# Replacing side chains on a minibinder against an actinomycete secreted protein

The target is a secreted protein from Actinomycetes, or possibly one domain of it. Its binding site combines one side of a helix, neighboring strands and a glycine-containing loop.

Target sequence: MRKVTRLRRLGLVSAAVALGLATTPVAAYADGYDTPRSATVDGAGSTYAAGKAAAEQRARAAVLAVGHDCTPGQYDTFLTYMSPGGGTWVFRSTHQAMCVD

Starting minibinder, 73 residues: NQQRRRIQRLMDQIMERFERIEGLLSEDEVERVYRLLREMLEEGDEAGLQRMLRILEQGPEEAVRQIREMLQQ

Structure prediction before any mutation:
């Protein structure tokens, strides 16, 4: 009785056993994430979505250039150029995140 | 700059919805919509962008019909 209950309760499940309990991403992001970092970068693409994503991805990469451990943060991204026929879209993105020193 | 942020939010919403229906328009019609949007952005025509979003919030058939009417003006 006890051994069966333990396995099922653990759910071996997969494994994720007691260790899975440590997967509280919010708490991980709160502790030690005290250093604000920011970057402003341009990005471009052949579609609106691609241009916006490029600017945001490059801004994120710039924030992570020293360390890899930052909150998801926020983006302030705006269109700076649109070609007359819609073939080129340029954005500027400012990314801000809280990072571990 | 609140107007810049409002205009950017309108453009995000417009482009998300326009993507869904642009396949129903000819290449020339799509290009003309892009030229119209560019003019609205250059002039800061927030009301024009709001009108475009209202059109795109309708069902696809009605949105296409109203876009074609707009392009004839």
């Amino acid at each position: 009785m006890r051994k069966v209950t333990r396995l099922r309760r653990l759910g071996l499940v997969s494994a994720a056993v007691a260790l899975g309990l440590a997967t509280t991403p919010v708490a991980a992001y709160a502790d030690g994430y005290d250093t604000p970092r920011s970057a402003t970068v341009d990005g471009a693409g052949s579609t609106y979505a691609a241009g916006k994503a490029a600017a945001e991805q490059r801004a994120r990469a710039a924030v992570l250039a020293v360390g890899h451990d930052c909150t998801p943060g926020q983006y302030d991204t705006f269109l700076t150029y649109m070609s007359p026929g819609g073939g080129t879209w340029v954005f500027r993105s400012t990314h801000q995140a809280m990072c571990v020193d | 700059n609140q107007q810049r942020r409002r205009i950017q939010r309108l453009m995000d919403q417009i482009m998300e919805r326009f993507e869904r229906i642009e396949g129903l328009l000819s290449e020339d019609e799509v290009e003309r919509v892009y030229r119209l949007l560019r003019e609205m952005l250059e002039e800061g025509d927030e009301a024009g962008l709001q009108r475009m979003l209202r059109i795109l919030e309708q069902g696809p058939e009605e949105a296409v019909r109203q876009i074609r009417e707009m392009l004839q003006q």

The target's helix supplies Y48 and K52, its strands supply D76 through M82 plus W89 and F91, and its loop supplies P84, G85 and G86. The binder meets this surface with its first two helices.

All structures and outcomes here reflect a computer model's assessment of the interface, with no laboratory measurement behind them. Each variant is built from, and compared with, the best design so far, called the template.

## The binder's periphery

The first variant is Q58N+R68V. Binder Q58 lies in a loop and R68 in helix 4, and neither has a steady contact with the target. Predicted affinity is essentially unchanged. N58 and V68 make no steady contact either, which probably explains the result, and the starting design remains the template.

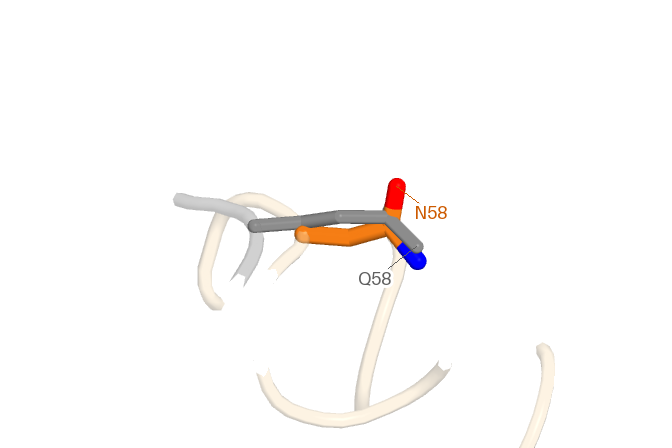
Q58N has no target residue near enough to draw; close-ups show old side chains in gray, new ones in orange and target residues in blue. Dashes in these pictures mark polar contacts in a single prediction; the discussion ignores those that don't recur across predictions.

## Helix 2 and the target's strands

R38F+L41Y alters two positions on binder helix 2. R38 hydrogen bonds to the backbone of target M82 and rests against M82 and P84, while L41 only grazes L79 and M82. Predicted affinity is higher, and this variant becomes the template.

F38 lies across target L79, Y81 and M82, and Y41 both contacts L79 and hydrogen bonds to its backbone. Covering these largely nonpolar residues and adding that bond plausibly outweighs the losses, which include the salt bridge from binder R4 to target D76. This variant alone cannot divide the credit between the two replacements.

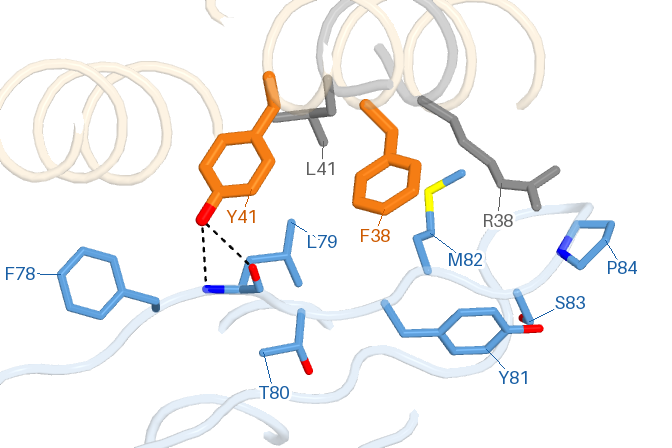
R38F+L41Y beside target residues F78 through P84.

In Y34K+F38M, the residues replaced are binder Y34, which touches target M82, G86 and W89, and F38, on L79, Y81 and M82. The pair is predicted to be tolerated, without displacing the template. M38 reaches the same residues as F38, and K34 retains M82 and W89. Methionine and the hydrocarbon stem of lysine can apparently stand in for the rings.

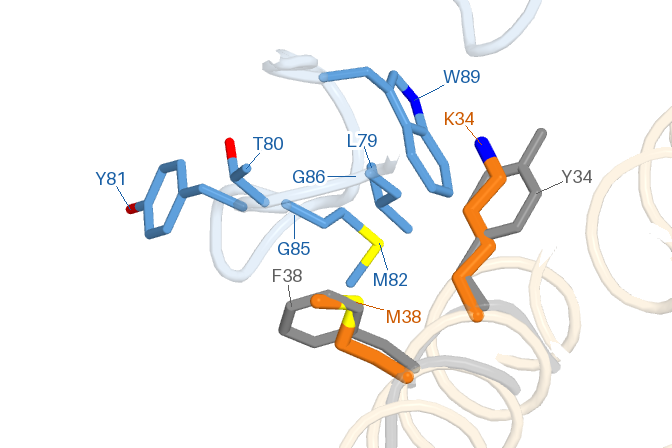
Y34K+F38M with target L79, Y81, M82 and W89.

## Helix 1 and the surface around target Y48

Q8R+D12K changes the middle of helix 1. Binder Q8 hydrogen bonds to target Y48 and the L79 backbone while lying against T77 and F78. Binder D12 also hydrogen bonds to Y48 and forms a salt bridge with K52. The calculation strongly disfavors the variant, so it is dropped. No reliable binding pose emerges. Placing a positive charge opposite K52 and disturbing the glutamine's hydrogen bonds are both plausible causes.

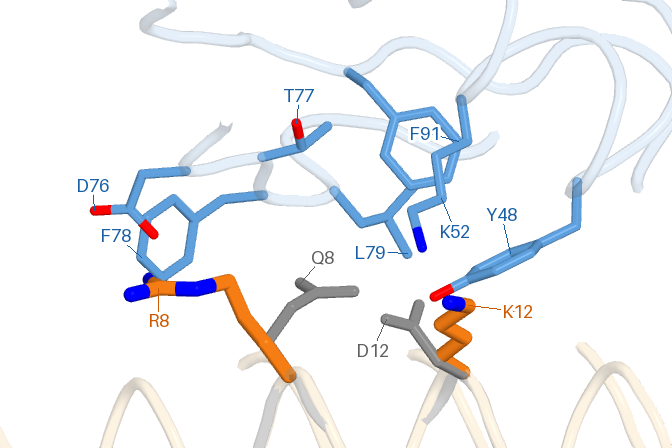
Q8R+D12K overlaid on the template's pose, near target Y48, K52, F78 and L79.

R5S+M15T replaces binder R5, which pairs with target D76 and touches F78, and M15, which lies against Y48 and W89. Predicted affinity is much lower, and the template stays. S5 has no steady contact, although T15 still reaches both aromatics. Binder R4 picks up D76 but leaves F78, and Q8 loses its Y48 bond and F78 contact while gaining a bond to the T77 backbone. The shorter side chains may seat helix 1 less well, but either could be responsible.

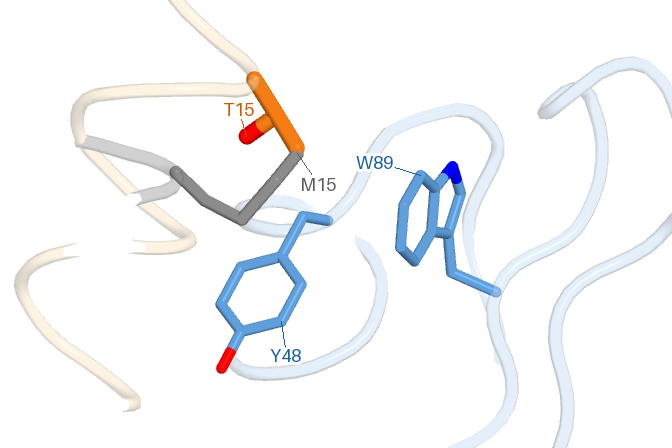
M15T next to target Y48 and W89.

D12F+Y34W involves both helices: binder D12 bonds to target Y48 and K52, and Y34 contacts M82, G86 and W89. The combination is predicted to be severely damaging and is not kept. The binder cannot be placed with confidence. Loss of the aspartate's polar bonds could explain this, as could crowding by either larger ring.

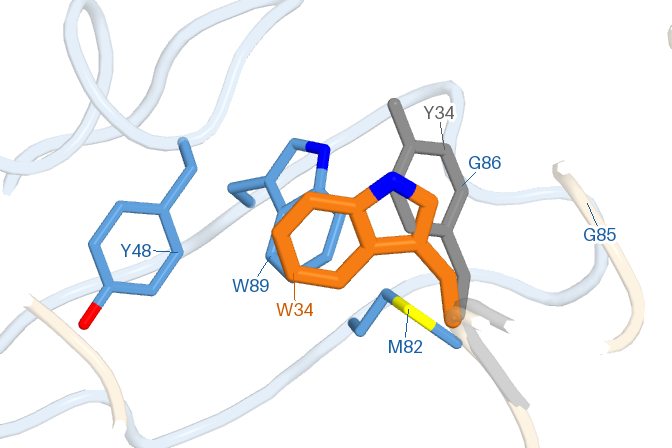
Y34W superimposed on the template's pose, with target Y48, M82, G86 and W89.

D12I+E31G again replaces the partner of target Y48 and K52, this time with binder E31, which rests on G85. Predicted affinity is far lower, leaving the template in place. Once more there is no dependable pose. Glycine may destabilize helix 2, but the common thread in all three variants without a pose is the loss of D12. That suggests its carboxylate matters, though it is never replaced alone.

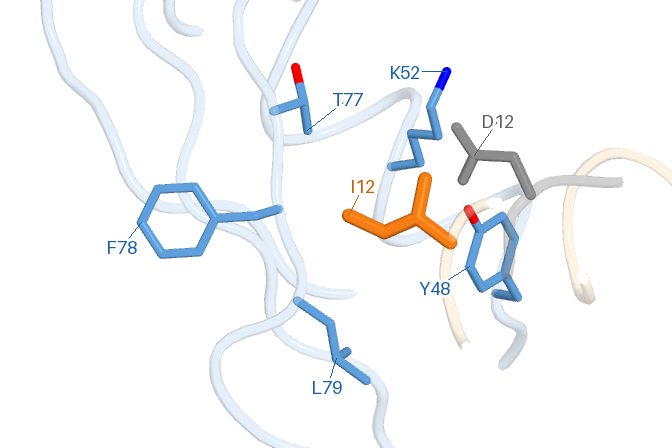
D12I with target Y48, K52 and T77 through L79.

Q8W is a single replacement of the binder glutamine that bonds to target Y48 and the L79 backbone and touches T77 and F78. It is heavily disfavored by the calculation and set aside. W8 still contacts T77 and F78 and bonds to the T77 backbone, but both original hydrogen bonds disappear. Binder F38 also loses L79 and Y81, so the bulky indole probably disturbs the fit of helix 2 as well.

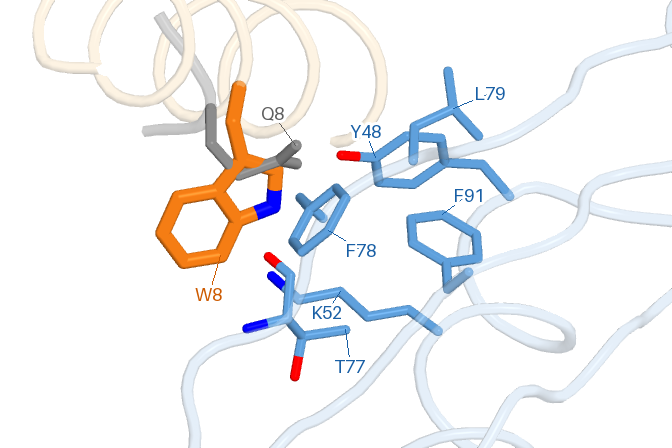
Q8W among target Y48, T77, F78 and L79.

## Helix 2 along the strands and glycine loop

F38W enlarges the binder ring that covers target L79, Y81 and M82. Predicted affinity is about the same, so F38 stays. W38 keeps those contacts and adds T80. There seems to be room for a larger side chain, but phenylalanine may already cover the useful surface.

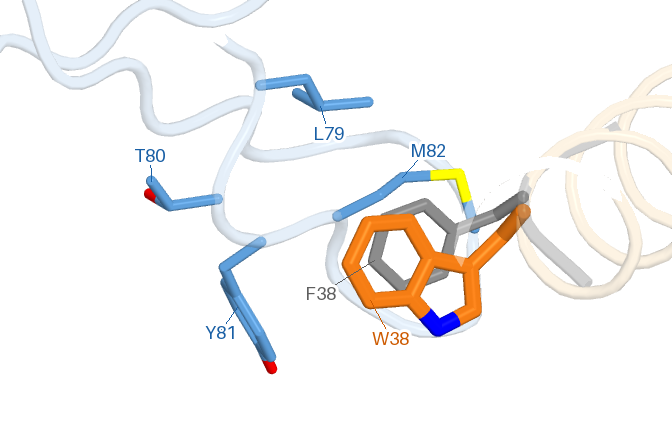
F38W against target L79, T80, Y81 and M82.

E31D shortens the acidic binder residue resting on target G85. The calculation is indifferent, and the template keeps E31. D31 retains the contact and adds a hydrogen bond to the G85 backbone. Such a bond may gain little if it merely replaces one to water.

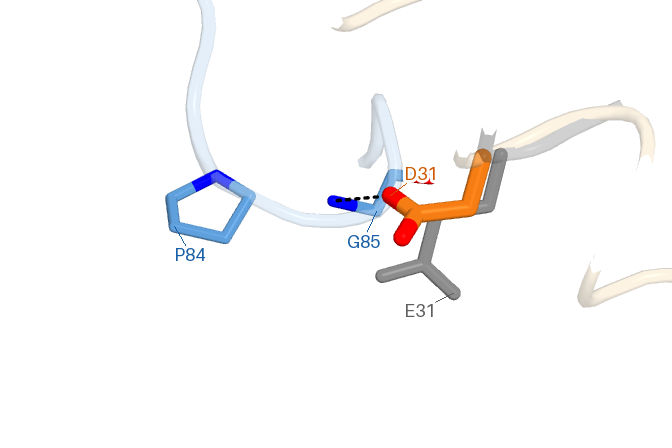
E31D near target P84 and G85.

Y41I replaces the binder tyrosine that lies against target L79 and bonds to its backbone. Predicted affinity is lower, so Y41 is retained. I41 hardly reaches L79. The shorter, branched side chain gives up both packing and the hydrogen bond, and either loss could account for the result at this stage.

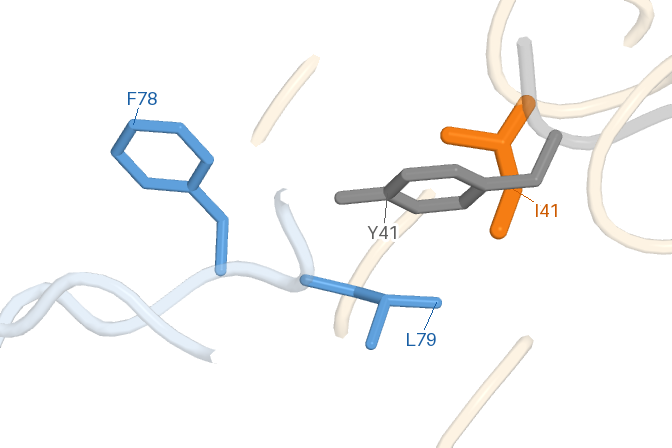
Y41I beside target F78 and L79.

E31R+Y34M changes binder E31, on target G85, and Y34, on M82, G86 and W89. Together they are predicted to be tolerated, and the template is unchanged. R31 only brushes G85, while M34 holds on to M82 and W89. This suggests that position 31 needs no negative charge and that position 34 mainly supplies nonpolar contact.

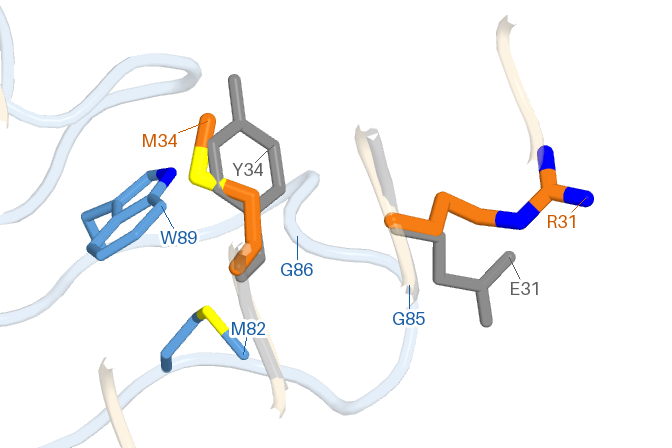
E31R+Y34M with target M82, G85, G86 and W89.

R35D reverses the charge of a binder residue that makes only glancing contact with target M82. The replacement is predicted to be advantageous and joins R38F+L41Y in the template. D35 hydrogen bonds to the backbone of target G85. Binder Y34 also regains G85, and R4 recovers its salt bridge with D76. A carboxylate suits a backbone NH, but removing a long, poorly engaged arginine could also help the binder settle.

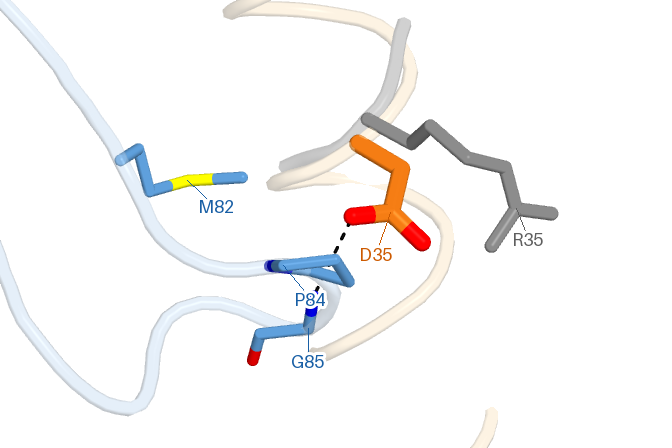
R35D alongside target M82, P84 and G85.

Y34F removes the hydroxyl from the binder ring now touching target M82, G85, G86 and W89. Predicted affinity holds steady, and Y34 stays. F34 preserves all of these contacts, so the hydroxyl appears dispensable.

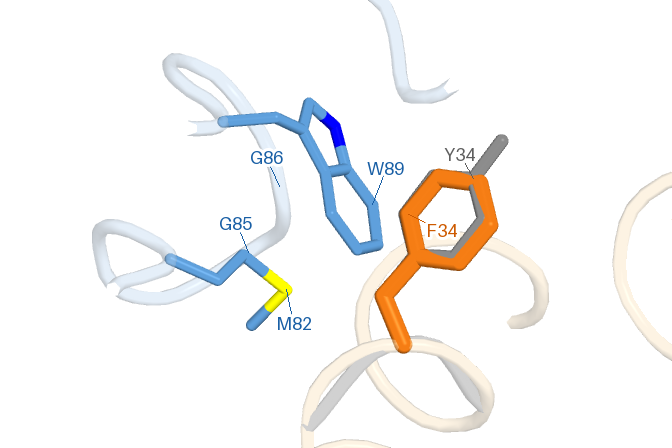
Y34F amid target M82, G85, G86 and W89.

Y34L+Y41F replaces that same tyrosine, on target M82, W89 and the glycines, along with binder Y41, which contacts L79 and bonds to its backbone. The calculation rates the variant level with the template, which is retained. L34 keeps M82 and W89, binder M11 gains contact with W89, and F41 lies on L79 without a hydrogen bond. Set beside Y41I, this suggests that the ring's reach matters more than its hydroxyl, although compensation from the other replacement is possible.

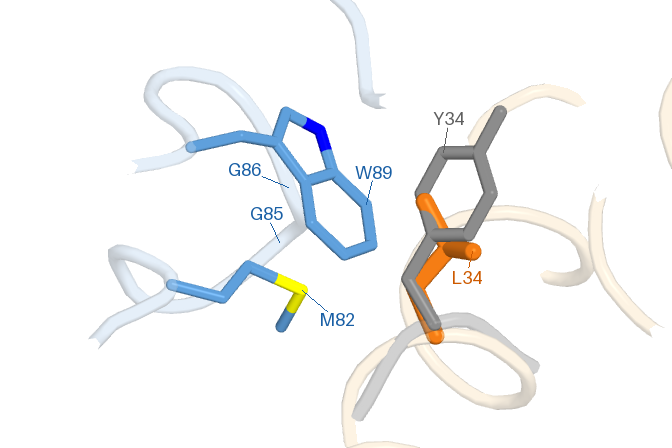
Y34L with target M82, G85, G86 and W89.

E31K+D35G removes two binder acids: E31, resting on target G85, and D35, bonded to its backbone. Predicted affinity is similar, and neither replacement is carried forward. K31 still contacts G85, while G35 just skims M82. The backbone bond is gone, as are the contacts that binder R4 and Y34 had regained. Those interactions therefore do not readily explain the benefit of R35D, which may owe more to losing the arginine.

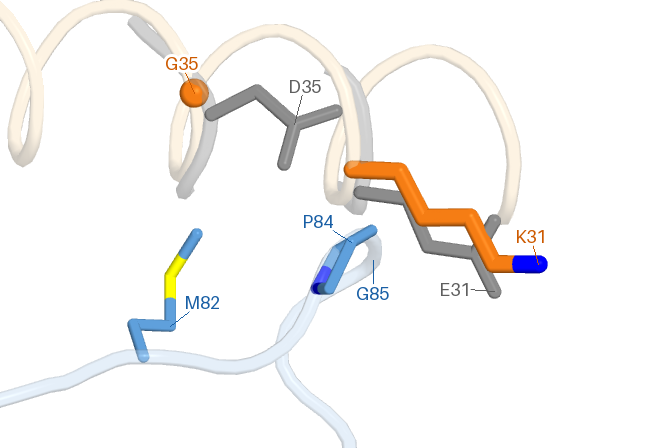
E31K+D35G near target M82, P84 and G85.

D35E lengthens the binder acid bonded to the target G85 backbone. It is predicted to be neutral, so D35 remains. E35 keeps the bond and also lies against G85, while binder Y34 loses both glycines and R4 loses D76. With aspartate, glutamate and glycine all accommodated, this position seems to need no exact fit.

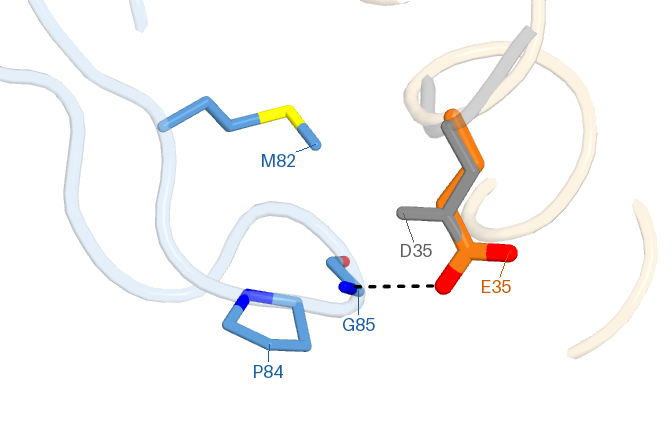
D35E facing target M82, P84 and G85.

F38Q puts a polar amide in place of the binder ring on target L79, Y81 and M82. The calculation disfavors it, and the template stands. Q38 contacts only M82. Leaving L79 and Y81 uncovered is the likely cost, since methionine and tryptophan both reach them and are tolerated.

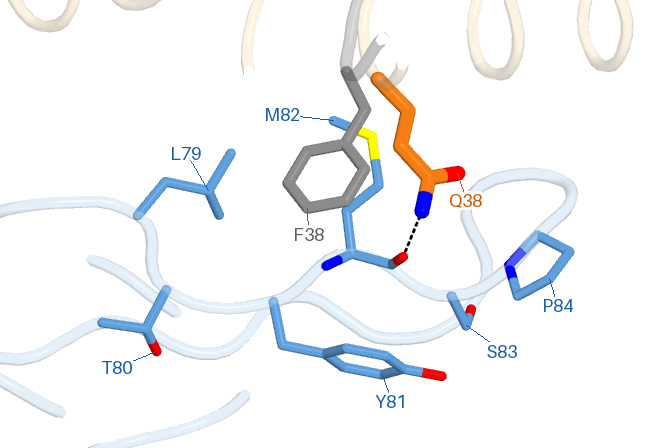
F38Q beside target residues L79 through P84.

E31D+F38A shortens binder E31, on target G85, and F38, on L79, Y81 and M82. Predicted affinity is lower, and the variant is discarded. D31 and A38 make only marginal contact with G85 and M82, respectively, and binder D35 loses its backbone bond. E31D alone is neutral on the earlier template, so the missing ring is the more likely cause.

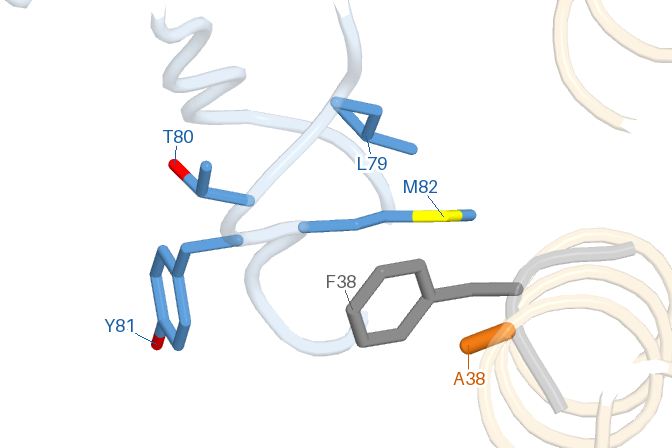
F38A with target L79, T80, Y81 and M82.

## The interface as a whole

The best design carries R35D+R38F+L41Y. Its predicted affinity is higher than that of the starting design, and its interface is modelled with confidence.

Final sequence: NQQRRRIQRLMDQIMERFERIEGLLSEDEVERVYDLLFEMYEEGDEAGLQRMLRILEQGPEEAVRQIREMLQQ

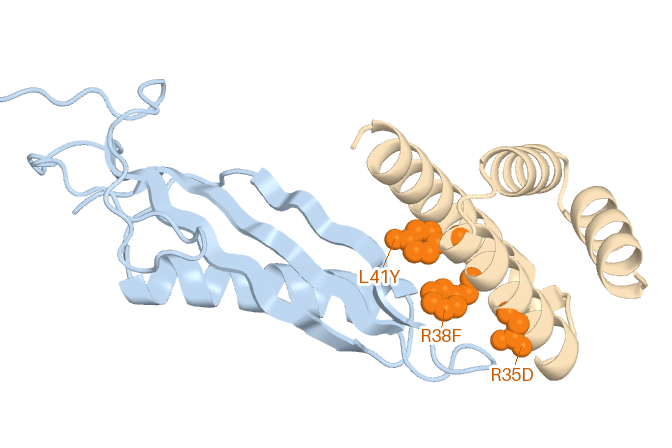
The final complex, with the target in pale blue, the binder in pale orange and the side chains that differ from the start as orange spheres.

On binder helix 1, the predictions favor matched polar side chains: Q8 to bond with target Y48 and the L79 backbone, and D12 to engage Y48 and K52. Binder M11 and M15 add nonpolar contact at Y48, with M15 also reaching W89, and an arginine at position 4 or 5 pairs with target D76. Avoid tryptophan at position 8 and shortening R5 and M15 together. D12 is best preserved too, though that evidence comes from paired replacements.

On helix 2, the predictions favor a large nonpolar side chain at position 38 (F, M or W) that spans target L79, Y81 and M82, and an aromatic ring at 41 that reaches L79. Avoid small or polar residues at 38 and isoleucine at 41. The end near the glycine loop is more forgiving: position 34 accepts varied side chains that contact target M82 and W89, position 31 accepts either charge, and position 35 fares better in the calculation with an acid or glycine than with arginine.